User: An exposed phenylalanine stands out among the acidic residues at this site on the HicB family antitoxin from Conchiformibius steedae, and a nanobody binder is modelled against it.

Target: MDTELNIMMHHPADYTISIKREVIEGELVFVARVAELPDLEDYGSDYREAYELICETIELSQAAFIQQDNIFPMPQKYTQAKPQAAQLDYALT

Starting nanobody: QVQLVESGGGLVQAGGSLRLSCAASGSRRSFIEMGWYRQAPGKQRELVAAILLGTFINYADSVKGRFTLSRDNAKNTVYLQMNSLKPEDTAVYYCNVLLRDEYWGQGTQVTVSS

Predicted starting complex, target first:
């Protein structure tokens, strides 16, 4: 069976990941988020740990979606033809 | 260690409502899936409702339209609102969460009397 042709998996680094230093309930944390997957958040003690955790969460999430025959969101860079003018206005602010 | 604290079970008359809650602690990571299973005496444990990444909710056919699952990601808490309860809903309800491994709560009894 040609399973690899039926799996839409992408490297976690292909997703748009943001990591912000925040204070939550009096504690300094690094919050990782994914633009394509707004429900995902991971918290690290520094930027490196936050990145490593969110990447693992992306991998595990892809595996769970595949197991349930659900389509996992693609990285935005593969789904967009090119930036629109509204997106450029956004970047100029 | 991930720990699950379930609450909200009890005894209710048919047609009534209950709200179950399950708070996950011991991990700051997003859980990939959170939900509820139930087991009645002499029966196999069955899915009731599960939410995948906070947006994809899967319900058992027997509870659709009566039960509502919701998730508070900031609190790592999942809620099951159970309306129009029937005696057939009587079971132990178990919280279930998935990260790398699967974790289970100790269960909370729901009893629906005629």
């Amino acid at each position: 069976m040609d399973t690899e042709l039926n799996i839409m998996m992408h490297h976690p680094a292909d997703y748009t990941i943001s990591i912000k230093r925040e204070v939550i309930e009096g504690e300094l944390v690094f919050v990782a988020r994914v633009a394509e997957l707004p429900d995902l958040e991971d918290y690290g003690s520094d930027y490196r740990e936050a990145y490593e955790l969110i990447c693992e969460t992306i991998e595990l999430s892809q595996a769970a979606f595949i197991q349930q025959d659900n389509i996992f969101p693609m990285p935005q860079k593969y789904t967009q033809a090119k930036p629109q003018a509204a997106q450029l206005d956004y970047a100029l602010t | 260690q991930v720990q699950l604290v379930e609450s909200g079970g009890g005894l209710v008359q048919a047609g009534g409502s209950l709200r179950l809650s399950c708070a996950a602690s011991g991990s700051r990571r997003s859980f990939i899936e959170m939900g509820w299973y139930r087991q009645a005496p002499g029966k196999q444990r069955e899915l009731v409702a599960a939410i995948l990444l906070g947006t994809f909710i899967n319900y058992a056919d027997s509870v659709k339209g009566r039960f509502t699952l919701s998730r508070d990601n900031a609190k790592n808490t999942v809620y099951l609102q159970m309306n129009s309860l029937k005696p057939e809903d009587t079971a132990v309800y178990y919280c279930n969460v998935l990260l790398r491994d699967e974790y289970w709560g100790q269960g909370t009894q729901v009893t629906v009397s005629s």

How does it sit?

Reply: CDR1 lies along an acidic stretch and a neighbouring helix, CDR2 covers that phenylalanine, the target's Phe65, and CDR3 reaches the target's Glu56. Numbering is sequential along each chain, not an antibody scheme. All structures and binding effects here are computed predictions, not measurements.

User: What happens if the binder takes arginine 28 to asparagine, isoleucine 32 to serine, threonine 55 to histidine and arginine 100 to histidine?

Reply: The set is expected to hurt. It removes salt bridges to the target's Glu27 and Glu56 and shrinks the side chain against its Leu60 and Ser61. No reliable pose emerges, and no single mutation can be blamed.

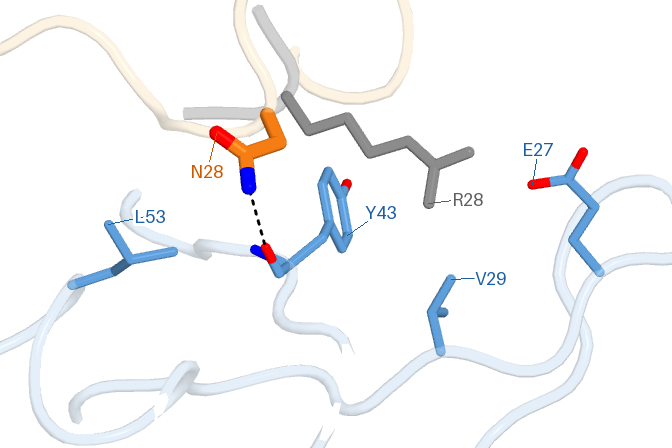
Arginine 28 to asparagine near the target's Glu27 and Tyr43, with the old side chain gray, the new one orange and target residues blue. Each close-up shows one of several predicted models, with close polar atoms joined by dashes; the text goes by what most predictions agree on, which may be fewer bonds.

User: And glycine 54 to asparagine, in CDR2?

Reply: This is expected to help, and it carries forward. Glycine only grazes the target's Asp39, whereas asparagine rests against it, plausibly giving that charged residue a polar partner.

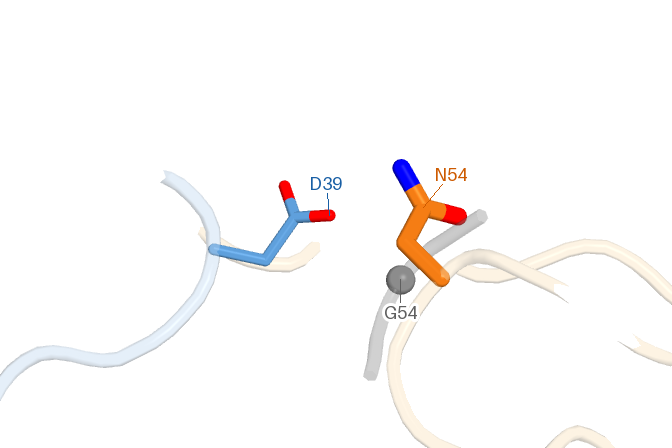
Glycine 54 to asparagine beside the target's Asp39.

User: Next door, leucine 53 to isoleucine?

Reply: It is expected to hurt. Leucine nestles against the target's Leu40 and Phe65, but the isoleucine candidate cannot be placed confidently. Branching closer to the backbone may fit poorly here.

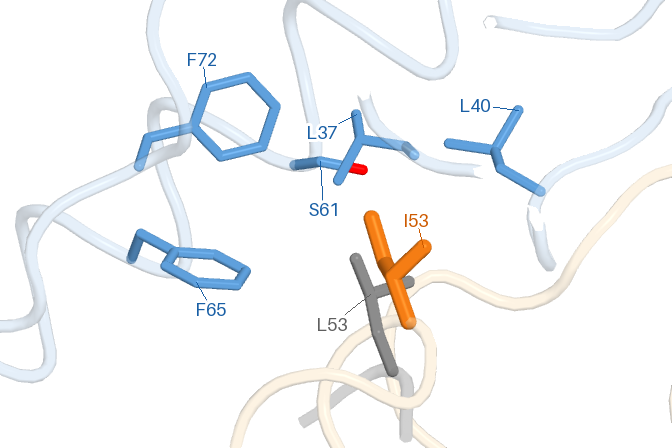
Leucine 53 to isoleucine near the target's Leu40, Ser61 and Phe65.

User: What about serine 30 to threonine, in CDR1?

Reply: Threonine is expected to help and joins the best design so far. It still touches the target's Leu40 and hydrogen-bonds to Glu41 and Asp42, though a backbone-to-backbone bond with Glu41 goes. The extra methyl may improve the fit.

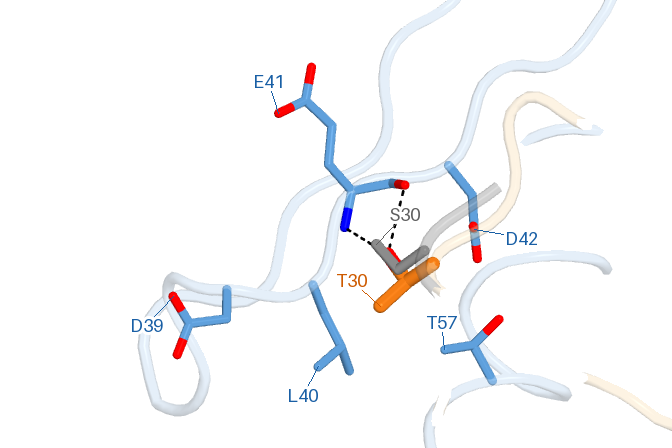
Serine 30 to threonine beside the target's Leu40, Glu41 and Asp42.

User: Glutamate 33 to threonine?

Reply: That is expected to hurt badly. The hydrogen bond to the target's Gln68 disappears, presumably beyond threonine's reach. The binder's Thr30 also loses its bond to the target's Asp42, although Asn54 gains one to Asp39.

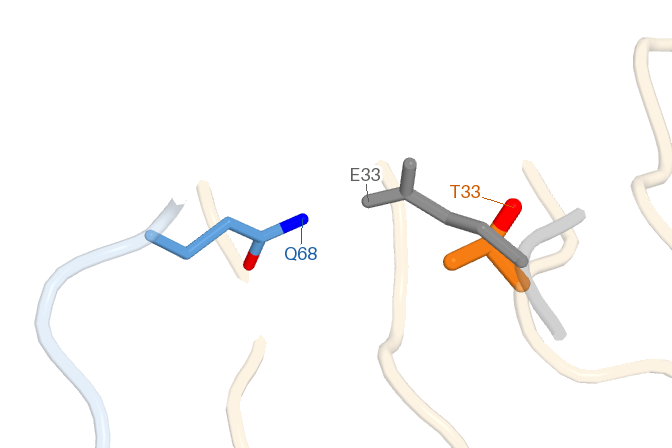
Glutamate 33 to threonine near the target's Gln68.

User: How does threonine 30 to glutamine fare?

Reply: It is expected to hurt. Contact with the target's Leu40 survives, but the bonds to Glu41 and Asp42 do not, suggesting that glutamine is too long to sit close to this stretch.

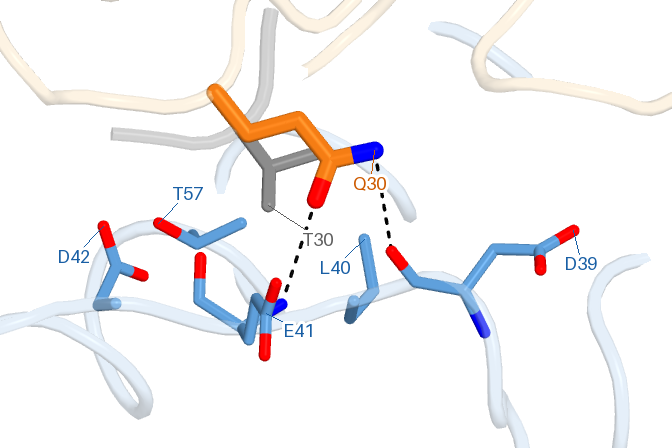
Threonine 30 to glutamine beside the target's Leu40, Glu41 and Asp42.

User: And phenylalanine 31 to isoleucine?

Reply: The mutation is expected to help, so it stays. Neither side chain makes lasting contact with the target, so the effect may come through loop shape. The binder's Thr30 gains another bond to the target's Asp42, and Arg100 settles against the target's Glu56.

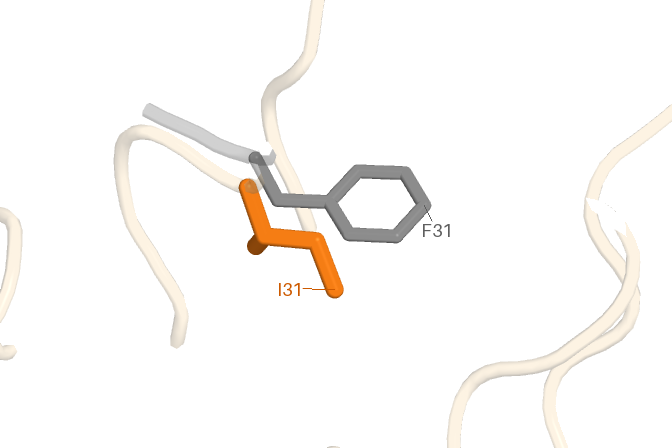
Phenylalanine 31 to isoleucine, with no target residue close enough to draw.

User: In CDR2, leucine 52 to tyrosine?

Reply: Little change is expected, and leucine stays. Tyrosine keeps the target's Phe65, gives up Ala64 and hydrogen-bonds to Gln68. The binder's Thr55 and Phe56 gain packing, but its Glu33 loses its own bond to Gln68, so the trades may cancel.

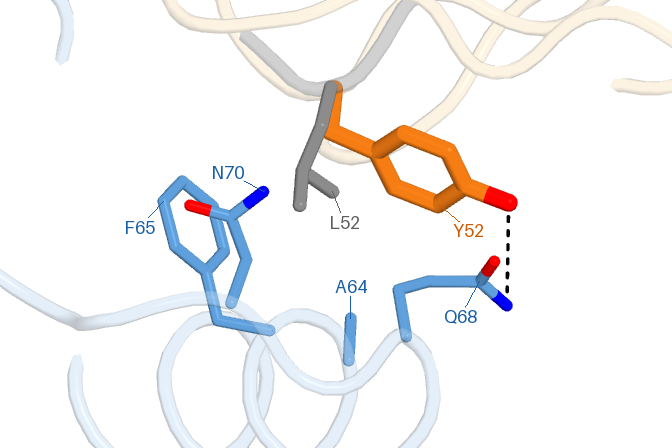
Leucine 52 to tyrosine near the target's Ala64, Phe65 and Gln68.

User: What does glutamate 33 to tryptophan do?

Reply: It is expected to hurt a great deal. Tryptophan and the binder's Leu52 both lean on the target's Gln68, but this apparently cannot replace glutamate's hydrogen bond in this setting.

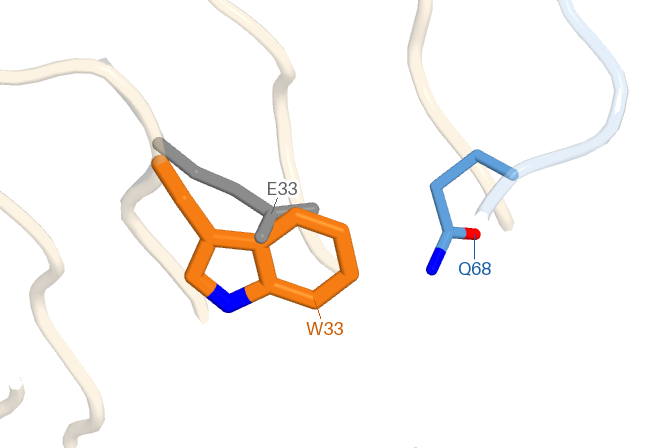
Glutamate 33 to tryptophan beside the target's Gln68.

User: Phenylalanine 56 to glutamate?

Reply: This candidate is also expected to hurt. The ring lies against the target's Phe65 and Asn70, while glutamate holds no stable contact. A charge probably suits that aromatic surface poorly.

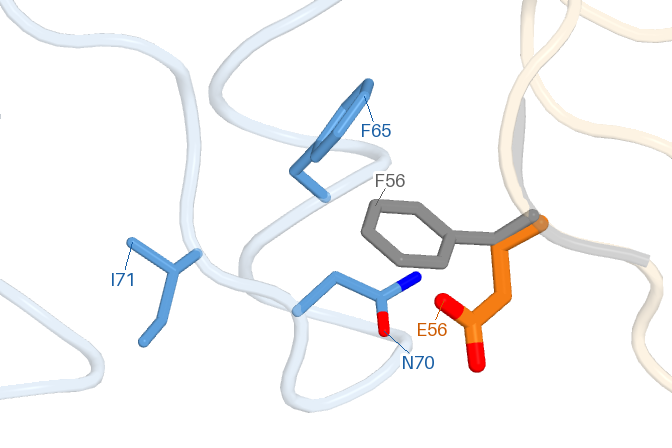
Phenylalanine 56 to glutamate near the target's Phe65 and Asn70.

User: Isoleucine 32 to phenylalanine?

Reply: Expect it to hurt severely. Isoleucine fits against the target's helix at Leu60 and Ser61, and with phenylalanine the pose becomes uncertain. The ring may be too bulky.

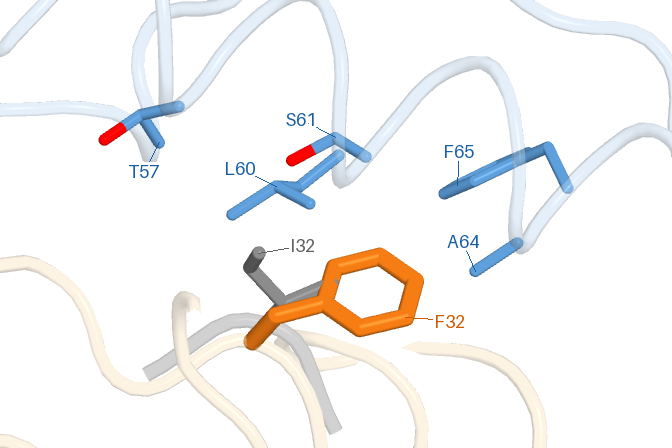
Isoleucine 32 to phenylalanine near the target's Leu60 and Ser61.

User: What if we take threonine 30 to serine?

Reply: The reversal is expected to hurt greatly. Serine regains the backbone bond to the target's Glu41, but loses packing on Thr57 and one bond to Asp42. The binder's Phe56 also leaves the target's Phe65. Threonine's methyl seems to help seat the loop.

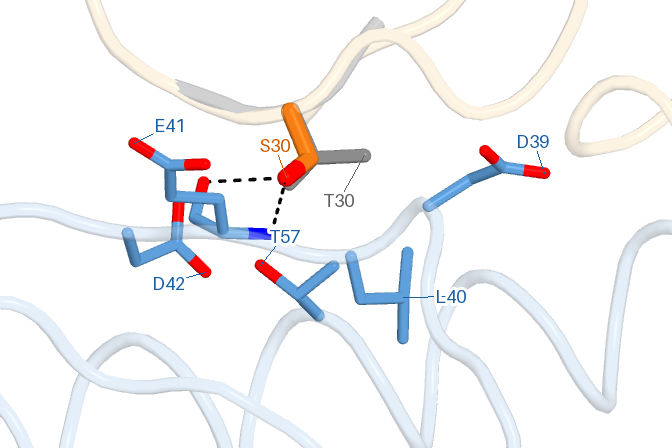
Threonine 30 to serine near the target's Glu41, Asp42 and Thr57.

User: How about isoleucine 32 to glutamine, leucine 53 to tyrosine, threonine 55 to valine and asparagine 58 to glycine?

Reply: Together they are expected to hurt heavily. No trustworthy pose remains. Two hydrophobic contact residues change, and the binder's Asn58 can no longer bond to the target's Gln68, but their shares cannot be separated.

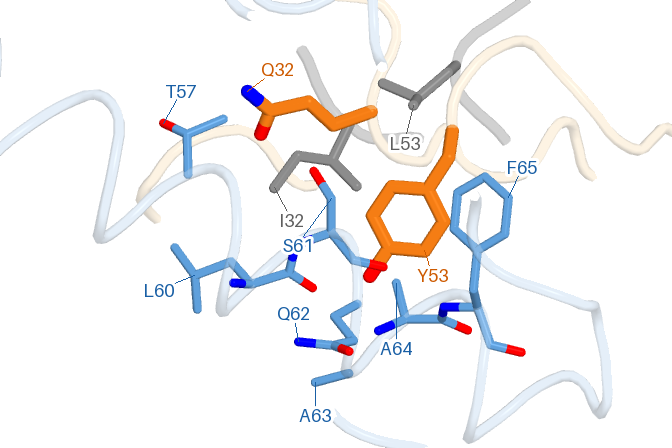
Leucine 53 to tyrosine and isoleucine 32 to glutamine, laid onto the earlier design's pose near the target's Leu60, Ser61 and Phe65.

User: And glutamate 33 to threonine, alanine 50 to threonine, phenylalanine 56 to threonine and arginine 100 to glutamate?

Reply: This combination is expected to help, and all four carry forward. The new side chains only skim the target, while the binder's Leu52 gains packing on the target's Gln68 and Asn70. The contacts do not really explain the gain, and no one mutation earns the credit. Thr33 alone is predicted to be costly, so its surroundings seem to matter.

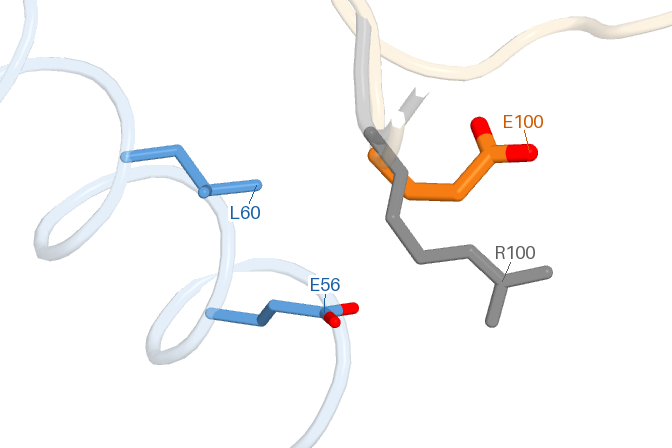
Arginine 100 to glutamate near the target's Glu56 and Leu60.

User: From there, isoleucine 32 to leucine, leucine 53 to phenylalanine, asparagine 54 to methionine and glutamate 100 to arginine?

Reply: They are expected to hurt substantially. Leu32 and Phe53 keep their predecessors' contacts, and Arg100 forms a salt bridge with the target's Glu56. However, Met54 loses asparagine's hydrogen bond to the target's Asp39, and Leu52 slips off Asn70. Those losses may contribute, though no cause is isolated.

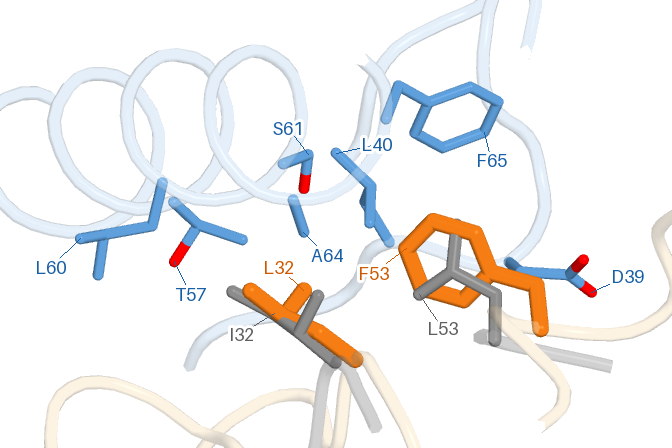
Leucine 53 to phenylalanine and isoleucine 32 to leucine near the target's Leu40, Leu60, Ser61 and Phe65.

User: Arginine 29 to glycine, isoleucine 32 to phenylalanine, asparagine 54 to phenylalanine and leucine 99 to isoleucine?

Reply: This set is expected to hurt sharply, leaving no dependable pose. Glycine cannot make arginine's salt bridges to the target's Asp42 and Glu56, and Asp39 loses its polar partner. Yet Phe32 unsettles the pose even alone, so the cost of the others is unclear.

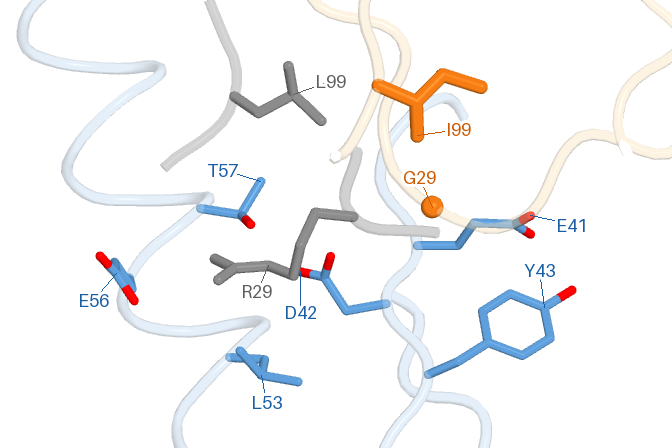
Arginine 29 to glycine and leucine 99 to isoleucine, with the target's Asp42, Glu56 and Thr57.

User: What about threonine 56 to isoleucine?

Reply: No real difference is expected, so threonine stays. Isoleucine reaches the target's Phe65 and Asn70, but the binder's Leu52 loses Asn70, possibly offsetting that.

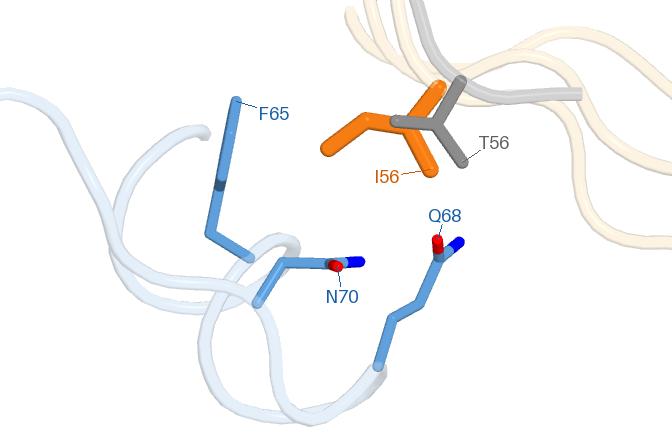
Threonine 56 to isoleucine near the target's Phe65 and Asn70.

User: Which design is best overall?

Reply: The one carrying Thr30, Ile31, Thr33, Thr50, Asn54, Thr56 and Glu100. It has a confident modelled interface and is predicted to bind far better than the start.

Its sequence: QVQLVESGGGLVQAGGSLRLSCAASGSRRTIITMGWYRQAPGKQRELVATILLNTTINYADSVKGRFTLSRDNAKNTVYLQMNSLKPEDTAVYYCNVLLEDEYWGQGTQVTVSS

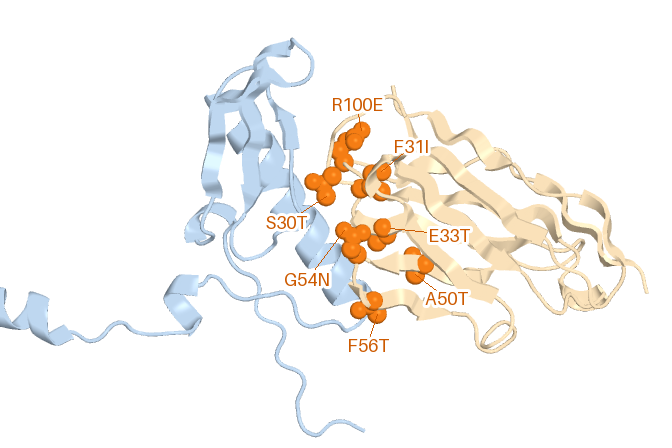
The final complex, with the target pale blue, the binder pale orange and side chains that differ from the start as orange spheres.

User: What does this target want from a binder?

Reply: The predictions favor polar partners for its acidic stretch and modest aliphatic side chains against its helix. The binder's Arg28 pairs with the target's Glu27, and Arg29 with Asp42 and Glu56, though neither is tested alone. Binder position 30 prefers threonine, bonded to the target's Glu41 and Asp42, and position 54 suits asparagine against Asp39.

The binder's Ile32 covers the target's Leu60 and Ser61, its Leu52 and Leu53 meet Phe65, and its Asn58 bonds to Gln68. Isoleucine at 31 appears to help indirectly.

On the binder, the predictions argue against serine or glutamine at 30, phenylalanine at 32, isoleucine at 53, glutamate at 56, and swapping Glu33 for threonine or tryptophan without other changes.